# Substitutions in an antibody Fv designed against a DUF4325 protein

The target is a DUF4325 domain-containing protein from Gammaproteobacteria. The site spans several strands, their adjoining loops and neighbouring helices, and mixes nonpolar patches with charged side chains.

Target sequence: MKTKKLKNIVVTDFHPKPYGRYTTDGPGCELSSGEVFRDKVLAPALRDYDLVHVDLTGYNRYGRSFLDEAFGGLIRESGFNYQELKEKLTYDHESVKSILQVIDERIEAAERDRNS

Starting Fv: VH: EVQLVQSGAEVKKPGESLKISCKGSGYTFLRYYIGWVRQMPGKGLEWMGYILPAFGITRYSEKFKVQVTISADKSISTAYLQWSSLKASDTAMYYCAREKNQMSGSSGMDVWGQGTLVTVSS VL: DIVMTQTPLSLSVTPGQPASISCRSSQSLVHLDENRYLHWYLQKPGQSPQLLIYEVSNRASGVPDRFSGSGSGTDFTLKISRVEAEDVGVYYCMQHLENPLTFGQGTKVEIK

This is the structural model for those sequences.
Amino acid sequence: MKTKKLKNIVVTDFHPKPYGRYTTDGPGCELSSGEVFRDKVLAPALRDYDLVHVDLTGYNRYGRSFLDEAFGGLIRESGFNYQELKEKLTYDHESVKSILQVIDERIEAAERDRNS
Amino acid sequence: EVQLVQSGAEVKKPGESLKISCKGSGYTFLRYYIGWVRQMPGKGLEWMGYILPAFGITRYSEKFKVQVTISADKSISTAYLQWSSLKASDTAMYYCAREKNQMSGSSGMDVWGQGTLVTVSS
Amino acid sequence: DIVMTQTPLSLSVTPGQPASISCRSSQSLVHLDENRYLHWYLQKPGQSPQLLIYEVSNRASGVPDRFSGSGSGTDFTLKISRVEAEDVGVYYCMQHLENPLTFGQGTKVEIK
């Protein structure tokens, strides 16, 4: 049997305190935003690997707009659909479990919008 | 049918090692966390920690962090709970439970194993 | 750690009568305006715990509609509109806001 190709992404390696939705949202967002994380890190990994895990540990104050653009934007902007993400994507936070449900909700919202 | 099947009851002496197992079937094992829950005789439920088997990522309750090791063998869809040196106070029922970790909502621990009774006595 | 406190710890109910179990958390379970990080479990005599209500108010698969959950913030309630013999056991609330996940002490429900 072929071994699955795995990628583990640590969000704080991308940026210690991610912030903003778009690269143009303000100072520092060209390095910190959900758009940048999605386009430079997350979407490429999802294209190149069989399973991708996103570890959100190390920062507790992710904004809804960052999470929405990084994860919901996978459907809106990066060409993924819900079934693909369900097969390939996992995420966790060591302590703040509620972040995971926010991510779930934003992906589901993007899929509903795609189908409307 | 989604199932978690645990290894059988164990009777041990203080100082002995032990590794108990939890085998998942009927679902995509790699996508779900497997948590471990302790229930001391006549007491309530205590979350011990979990593992994401695909990546070997573990998290522990601080209470149990140095007392046990959680591991998995993803090739056989099995998670493990292990003690290097059992104490009489480790006498309890141990459950494994599956937890969804994305895209189906967090429904808590939706499927539970039957439990493994561990008795540690002189 | 978030402490979950259940009341009552024991409940004796005549068949067909309602029952209500309270669960209180030591801090708010609301995060990013979501109120869904509280679950309920039933452990019937001699059995493993089973998921009963997830995310405050959603019944798990196969759970009768006589069970309902409600609440927000720090105060949550499980209600059984008409208790039946099969409902005996210990009911636990659990918070899923942050690690370590923590359970209430349990409420033992008996038929009288």
């Amino acid at each position: 049997m072929k071994t699955k190709k795995l990628k583990n992404i640590v969000v704080t390696d991308f940026h210690p305190k991610p912030y903003g939705r778009y690269t143009t949202d303000g100072p520092g967002c060209e390095l910190s935003s959900g758009e940048v994380f999605r386009d430079k890190v997350l979407a490429p990994a999802l294209r190149d690997y069989d399973l991708v895990h996103v570890d959100l540990t190390g920062y507790n104050r992710y904004g809804r707009s960052f999470l929405d653009e990084a994860f919901g934007g996978l459907i809106r902007e990066s060409g993924f659909n819900y079934q693909e993400l369900k097969e390939k994507l996992t995420y966790d936070h060591e302590s703040v479990k509620s972040i995971l449900q926010v991510i779930d909700e934003r992906i589901e919202a993007a899929e509903r919008d795609r189908n409307s | 049918e989604v199932q978690l099947v645990q290894s059988g009851a164990e009777v041990k002496k203080p100082g002995e090692s032990l590794k108990i197992s939890c085998k998942g079937s009927g679902y995509t094992f790699l996508r779900y966390y497997i948590g471990w829950v302790r229930q001391m005789p006549g007491k309530g439920l205590e979350w011990m920690g979990y593992i994401l088997p695909a990546f070997g990522i573990t998290r522990y309750s601080e209470k149990f962090k140095v007392q046990v090791t959680i591991s998995a063998d993803k090739s056989i869809s099995t998670a493990y709970l292990q003690w290097s040196s059992l104490k009489a106070s480790d006498t309890a029922m141990y459950y494994c439970a599956r937890e969804k970790n994305q895209m189906s909502g967090s429904s808590g621990m939706d499927v539970w194993g039957q439990g493994t009774l561990v008795t540690v006595s002189s | 750690d978030i402490v979950m406190t259940q009341t009552p710890l024991s409940l004796s109910v005549t068949p067909g009568q309602p029952a209500s179990i309270s669960c209180r958390s030591s801090q708010s379970l609301v995060h990013l305006d979501e109120n869904r990080y509280l679950h309920w479990y039933l452990q019937k005599p001699g059995q493993s715990p089973q998921l009963l209500i997830y995310e405050v108010s959603n019944r798990a698969s196969g759970v009768p509609d006589r069970f309902s959950g409600s609440g927000s913030g720090t105060d949550f309630t499980l209600k059984i509109s008409r208790v039946e013999a099969e409902d005996v056991g210990v009911y636990y609330c659990m918070q899923h806001l942050e690690n370590p996940l923590t359970f209430g002490q349990g409420t033992k429900v008996e038929i009288k």

All structures and binding effects described here are predicted by computation, not measured experimentally. Numbering is sequential along each chain. Antibody residues carry a VH or VL label, and unlabelled residues belong to the target. Each variant is compared with its parent, the best design up to that point.

## VH Arg31→Lys

VH Arg31, in CDR-H1, rests against target Lys86 and hydrogen-bonds to its backbone. With lysine, predicted affinity falls. The backbone bond survives, but packing shifts to Glu87, and VL His31 loses its hydrogen bond to Ser98. Positive charge alone appears insufficient here.

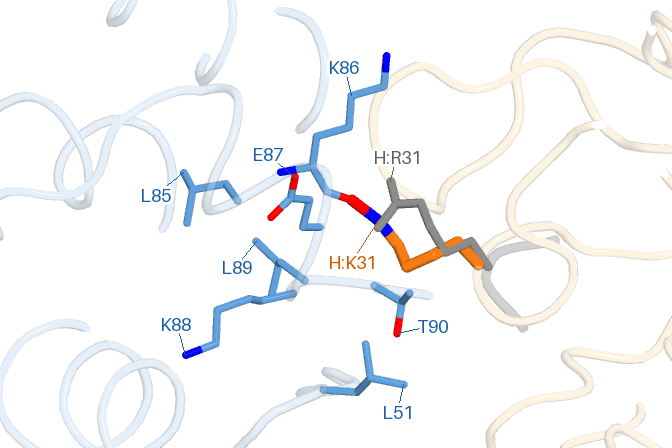
VH Arg31→Lys near Lys86 and Glu87, with the old side chain gray, the new one orange and target residues blue. Dashes in these pictures mark polar contacts in a single prediction; the text follows the consensus of the predictions, so the two can differ.

## VH Tyr33→Gln/Arg59→Lys

VH Tyr33 contacts Asp92, while VH Arg59, in CDR-H2, forms salt bridges with Asp55, Asp92 and Glu94. The variant underperforms in silico. It cannot be placed reliably on the target, so neither the lost ring nor the lost guanidinium can be singled out.

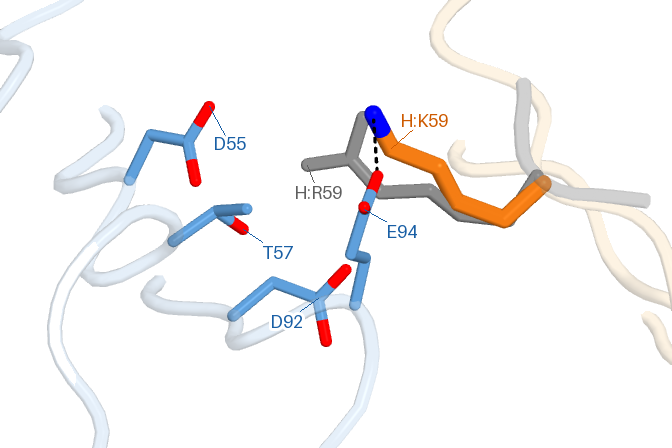
VH Arg59→Lys with target Asp55, Thr57, Asp92 and Glu94.

## VH Tyr50→Met/Ile57→Tyr/Ser104→Phe

VH Tyr50 hydrogen-bonds to Asp92 and Lys97, VH Ile57 lies against His53, and VH Ser104 grazes Lys86. Replacing all three is predicted to be strongly deleterious. No dependable binding geometry emerges, leaving lost hydrogen bonds and added aromatic bulk as untested explanations.

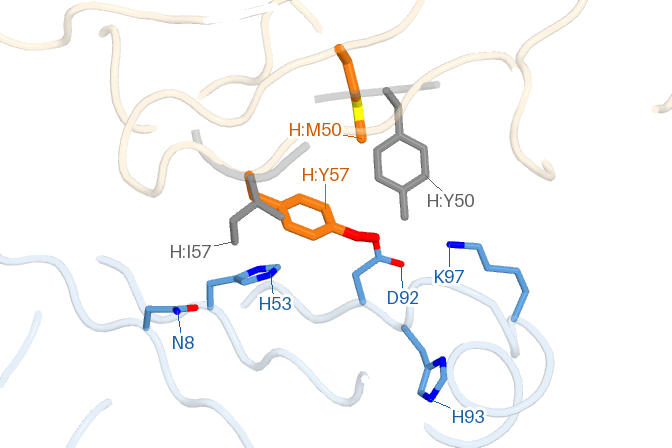
VH Tyr50→Met/Ile57→Tyr with target His53, Asp92 and Lys97.

## VH Gly105→Arg/Ser106→Asn

Neither of these CDR-H3 residues touches the target consistently in the parent. The pair of substitutions is predicted to be neutral and is not kept. The new side chains also find no lasting partner, which probably explains the indifference.

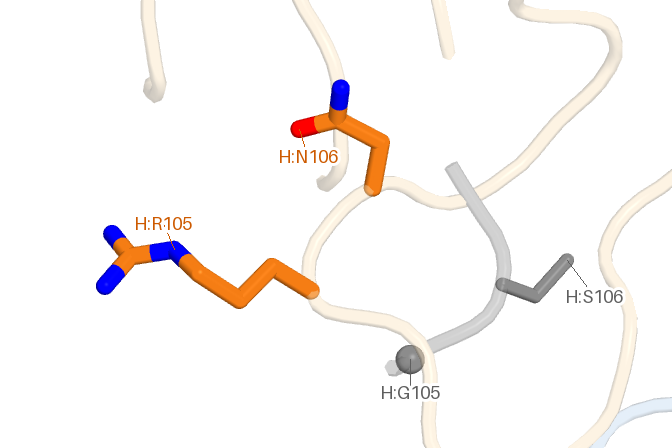
VH Gly105→Arg/Ser106→Asn, with the parent overlaid on the new pose and no target residue near enough to draw.

## VH Tyr50→Arg/Asn101→Asp/Gly105→Arg

VH Tyr50 links Asp92 and Lys97, VH Asn101 brushes Thr90 and Tyr91, and VH Gly105 has no regular partner. Predicted affinity falls. VH Arg50 forms a salt bridge with Asp92 but sits near the positive Lys97, and VL Leu97 loses its backbone bond to Ser98. These costs may outweigh a new salt bridge between VH Arg105 and Glu108.

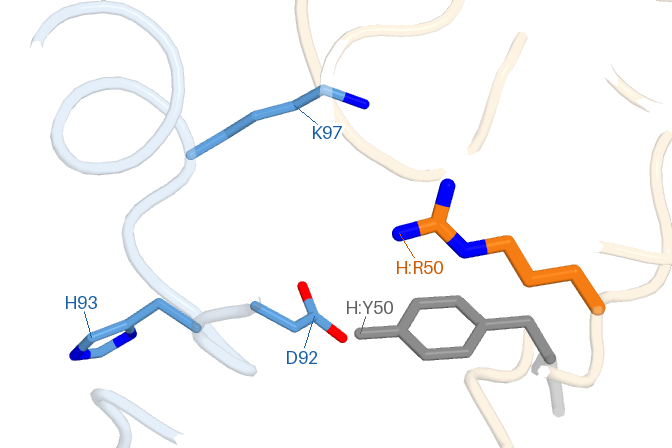
VH Tyr50→Arg with target Asp92, His93 and Lys97.

## VH Tyr50→Arg/Phe55→Val

The same substitution beside Asp92 and Lys97 now accompanies one at VH Phe55, whose ring covers strand residues Leu6 to Asn8 and Leu51 to His53. This variant underperforms by a wide margin in silico. Its placement is uncertain, but valine is plausibly too small to cover that patch.

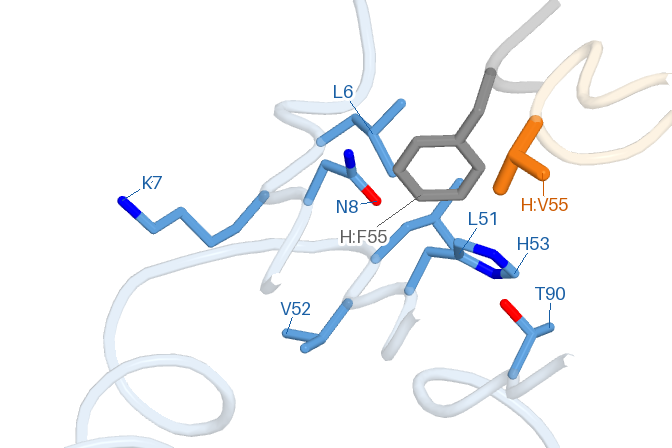
VH Phe55→Val with target Leu6 to Asn8 and Leu51 to His53.

## VH Tyr33→Phe

This substitution removes the hydroxyl from a CDR-H1 ring that lies against Asp92. Predicted affinity rises sharply, and the variant becomes the parent. The ring now also reaches Leu100, and VH Ser107 and VL Glu55 gain hydrogen bonds to Gln101, although VH Arg59 loses one to Thr57. The hydroxyl made no hydrogen bond to the target, so removing it may spare the cost of burying a polar group.

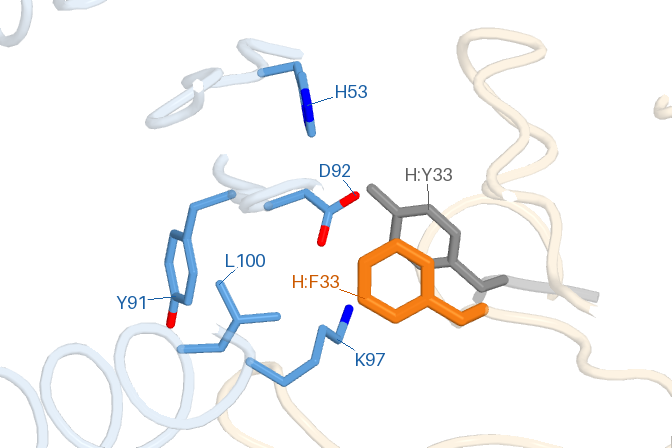
VH Tyr33→Phe with target Asp92, Lys97 and Leu100.

## VH Leu30→Lys/Arg59→Phe

VH Leu30 has no persistent target contact, whereas VH Arg59 engages Asp55, Asp92 and Glu94. The combination is predicted to be highly deleterious. The modelled complex is too uncertain to interpret, but phenylalanine cannot form salt bridges, making the lost arginine the likelier cause.

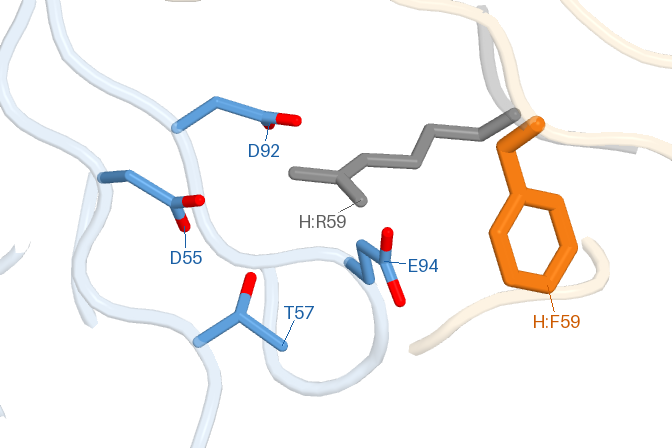
VH Arg59→Phe with target Asp55, Asp92 and Glu94.

## VH Lys100→Arg/VL Tyr37→Phe/VL His96→Ser

VH Lys100 lacks a regular target partner, VL Tyr37 contacts helical Ser98 and Gln101, and VL His96 leans on Lys97. The variant outperforms the parent in silico, and all three substitutions are carried forward. VL Phe37 keeps the ring's contacts, VL Ser96 only skims the helix, and VH Arg100 remains unengaged. Elsewhere, VH Arg31 gains contacts with Leu51 and Glu87, while the recently gained bonds to Gln101 disappear. These mixed changes do not clearly explain the gain.

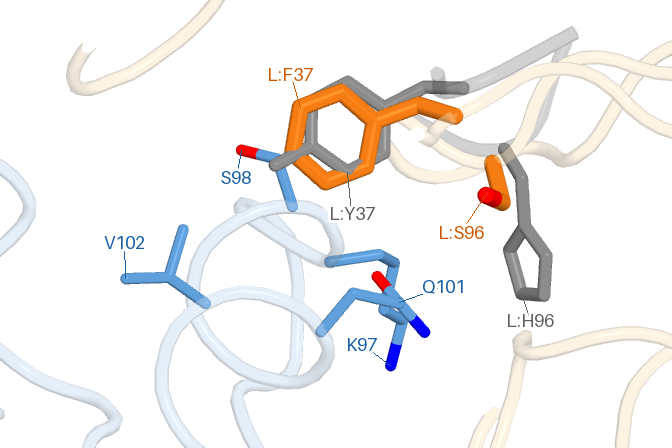
VL Tyr37→Phe/His96→Ser with target Lys97, Ser98 and Gln101.

## VL Glu34→Asp/Leu97→Phe

VL Glu34 forms a salt bridge with Arg64 and touches Val102 and the like-charged Glu105. VL Leu97 makes backbone hydrogen bonds with Lys97 and Ser98. Predicted affinity is essentially unchanged, and the parent stays. VL Phe97 preserves those bonds, while the shorter VL Asp34 largely withdraws, perhaps giving up attraction and repulsion together.

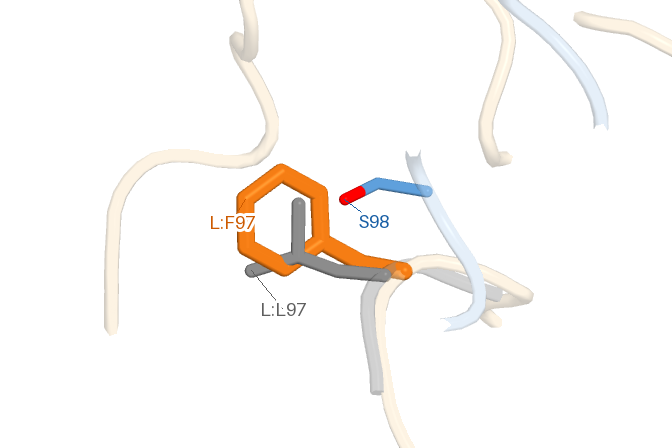
VL Leu97→Phe beside target Ser98.

## VH Ser106→Gly/VL Leu32→Asn/VL Arg36→His

In this parent, VH Ser106 contacts Lys97 and Gln101, and VL Leu32 sits against Arg64 and Val102. VL Arg36 bonds to the Gln101 backbone and pairs with Glu108. Predicted affinity falls steeply. All three replacements keep marginal contact at most, and the VL Glu34 salt bridge to Arg64 is lost too. A loosened CDR-L1 probably contributes, though no substitution is isolated.

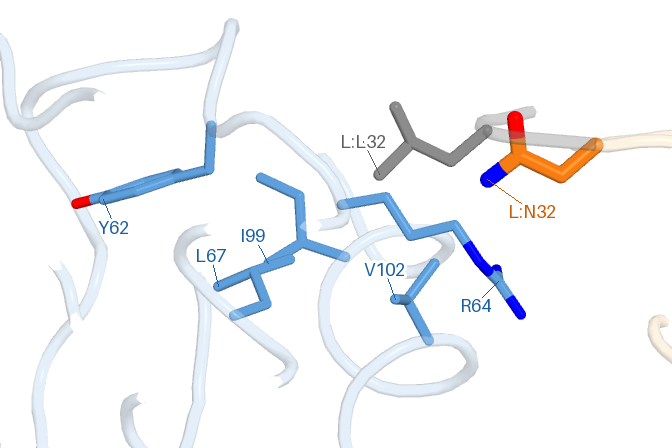
VL Leu32→Asn with target Arg64, Ile99 and Val102.

## VH Phe55→Met

VH Phe55 covers Leu6, Leu51, Val52 and His53. Methionine underperforms in silico. It retains Leu6 and His53 but loses the other two, suggesting that a broad, flat ring suits these strands better than a flexible nonpolar chain.

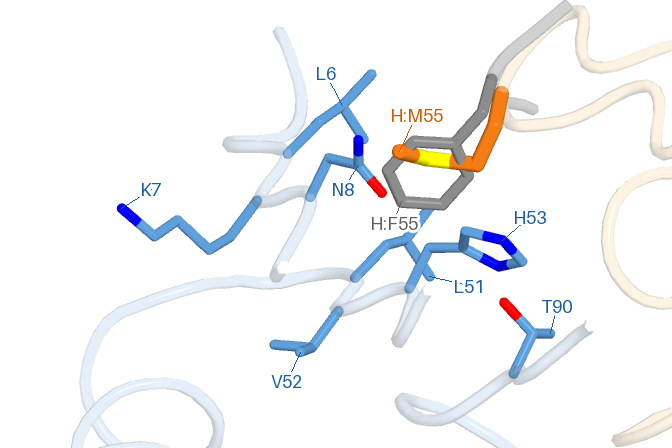
VH Phe55→Met with target Leu6, Leu51, Val52 and His53.

## VH Gly105→Pro/VL Glu34→Val

VH Gly105 now bonds to Gln101 through its backbone, and VL Glu34 lies near Arg64, Val102 and Glu105. The pair is predicted to be beneficial, making this variant the parent. VH Pro105 keeps the bond and adds packing against Asp92 and Leu100. VL Val34 gives up the Arg64 salt bridge but still touches Val102 and Glu105, without charge repulsion. Framework VH Lys65 also gains a salt bridge with Glu94. Added packing, a stiffer loop or relieved repulsion could each contribute.

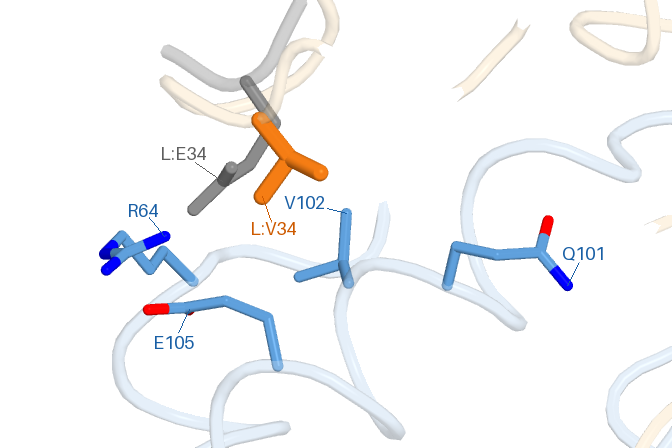
VL Glu34→Val with target Arg64, Val102 and Glu105.

## VL Leu97→Phe

VL Leu97, the CDR-L3 residue bonded to Lys97 and Ser98, is here replaced alone. The variant performs about as well as the parent in silico and is not adopted. Both bonds persist, presumably because they use main-chain atoms that either residue supplies.

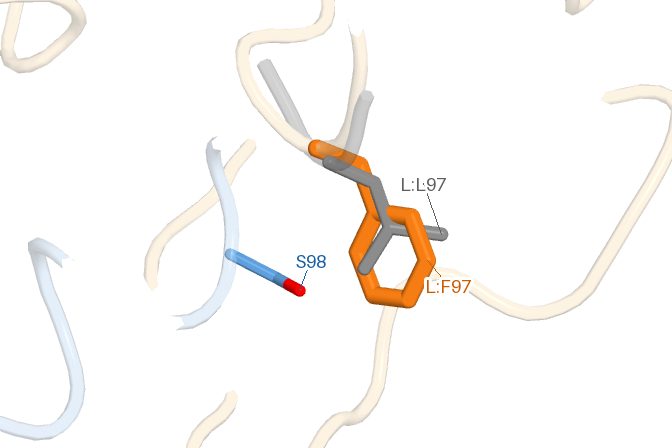
VL Leu97→Phe next to target Ser98.

## VH Ser104→Ile

VH Ser104 contacts Tyr91 and Leu100 and hydrogen-bonds to Gln101 and Asp104. Predicted affinity hardly moves, so serine stays. Isoleucine touches the same residues without those hydrogen bonds, suggesting a roughly even trade of polar bonding for packing.

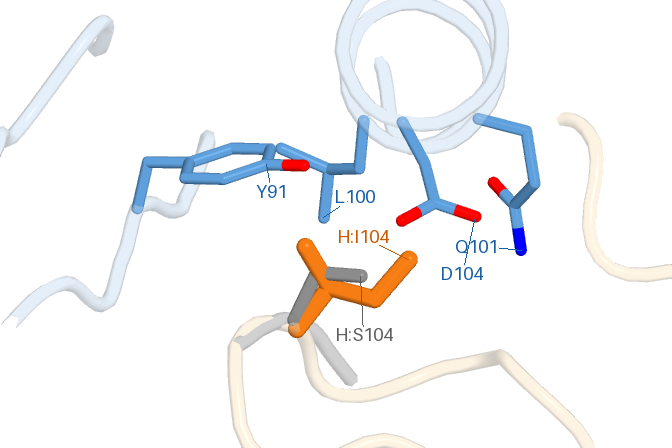
VH Ser104→Ile with target Tyr91, Leu100, Gln101 and Asp104.

## VL Asp33→Ala

VL Asp33 makes only glancing contact with Arg64. Alanine is predicted to be neutral and is not retained. Its contact is equally faint, so the carboxylate seems to contribute little.

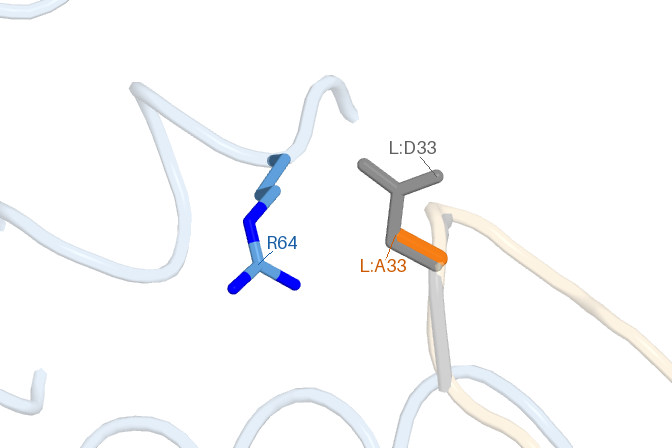
VL Asp33→Ala near target Arg64.

## VH Tyr33→Phe/Lys100→Arg/Gly105→Pro with VL Glu34→Val/Tyr37→Phe/His96→Ser

The highest-ranked design carries these six substitutions. It far outperforms the starting Fv in silico, and its interface is modelled with confidence.

Final Fv: VH: EVQLVQSGAEVKKPGESLKISCKGSGYTFLRYFIGWVRQMPGKGLEWMGYILPAFGITRYSEKFKVQVTISADKSISTAYLQWSSLKASDTAMYYCARERNQMSPSSGMDVWGQGTLVTVSS VL: DIVMTQTPLSLSVTPGQPASISCRSSQSLVHLDVNRFLHWYLQKPGQSPQLLIYEVSNRASGVPDRFSGSGSGTDFTLKISRVEAEDVGVYYCMQSLENPLTFGQGTKVEIK

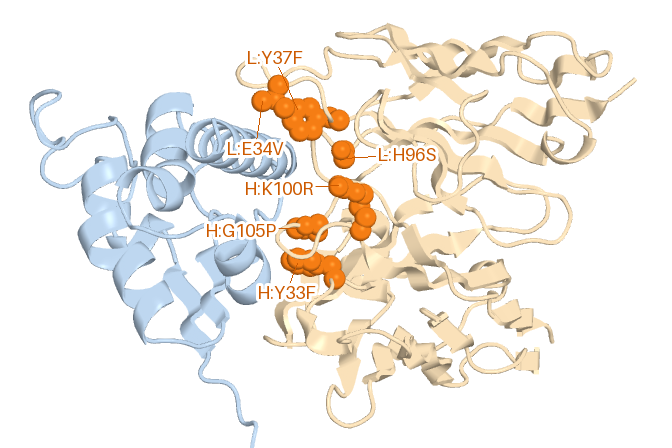
The final complex, with the target pale blue, the Fv pale orange and side chains differing from the start as orange spheres.

Along the target's strands, the predictions favor phenylalanine at VH 55, over Leu6 and Leu51 to His53, and at VH 33, which finally rests on Thr90. They favor arginine at VH 31, beside Lys86 and Glu87. Evidence from combined substitutions also supports VH Arg59 facing Asp55 and Asp92, and VH Tyr50 as an uncharged link between Asp92 and Lys97.

Along the helix from Lys97 to Glu108, the favored design uses nonpolar VH Pro105, VL Leu32, VL Val34 and VL Phe37, with VL Arg36 pairing with Glu108, although none of these was varied alone. VH 104, VL 33 and VL 97 tolerate the replacements tried. The predictions argue against shrinking the VH 55 ring, restoring the VH 33 hydroxyl and, less certainly, placing positive charge beside Lys97 at VH 50 or putting shorter or more polar residues at VL 36 and VL 32, respectively.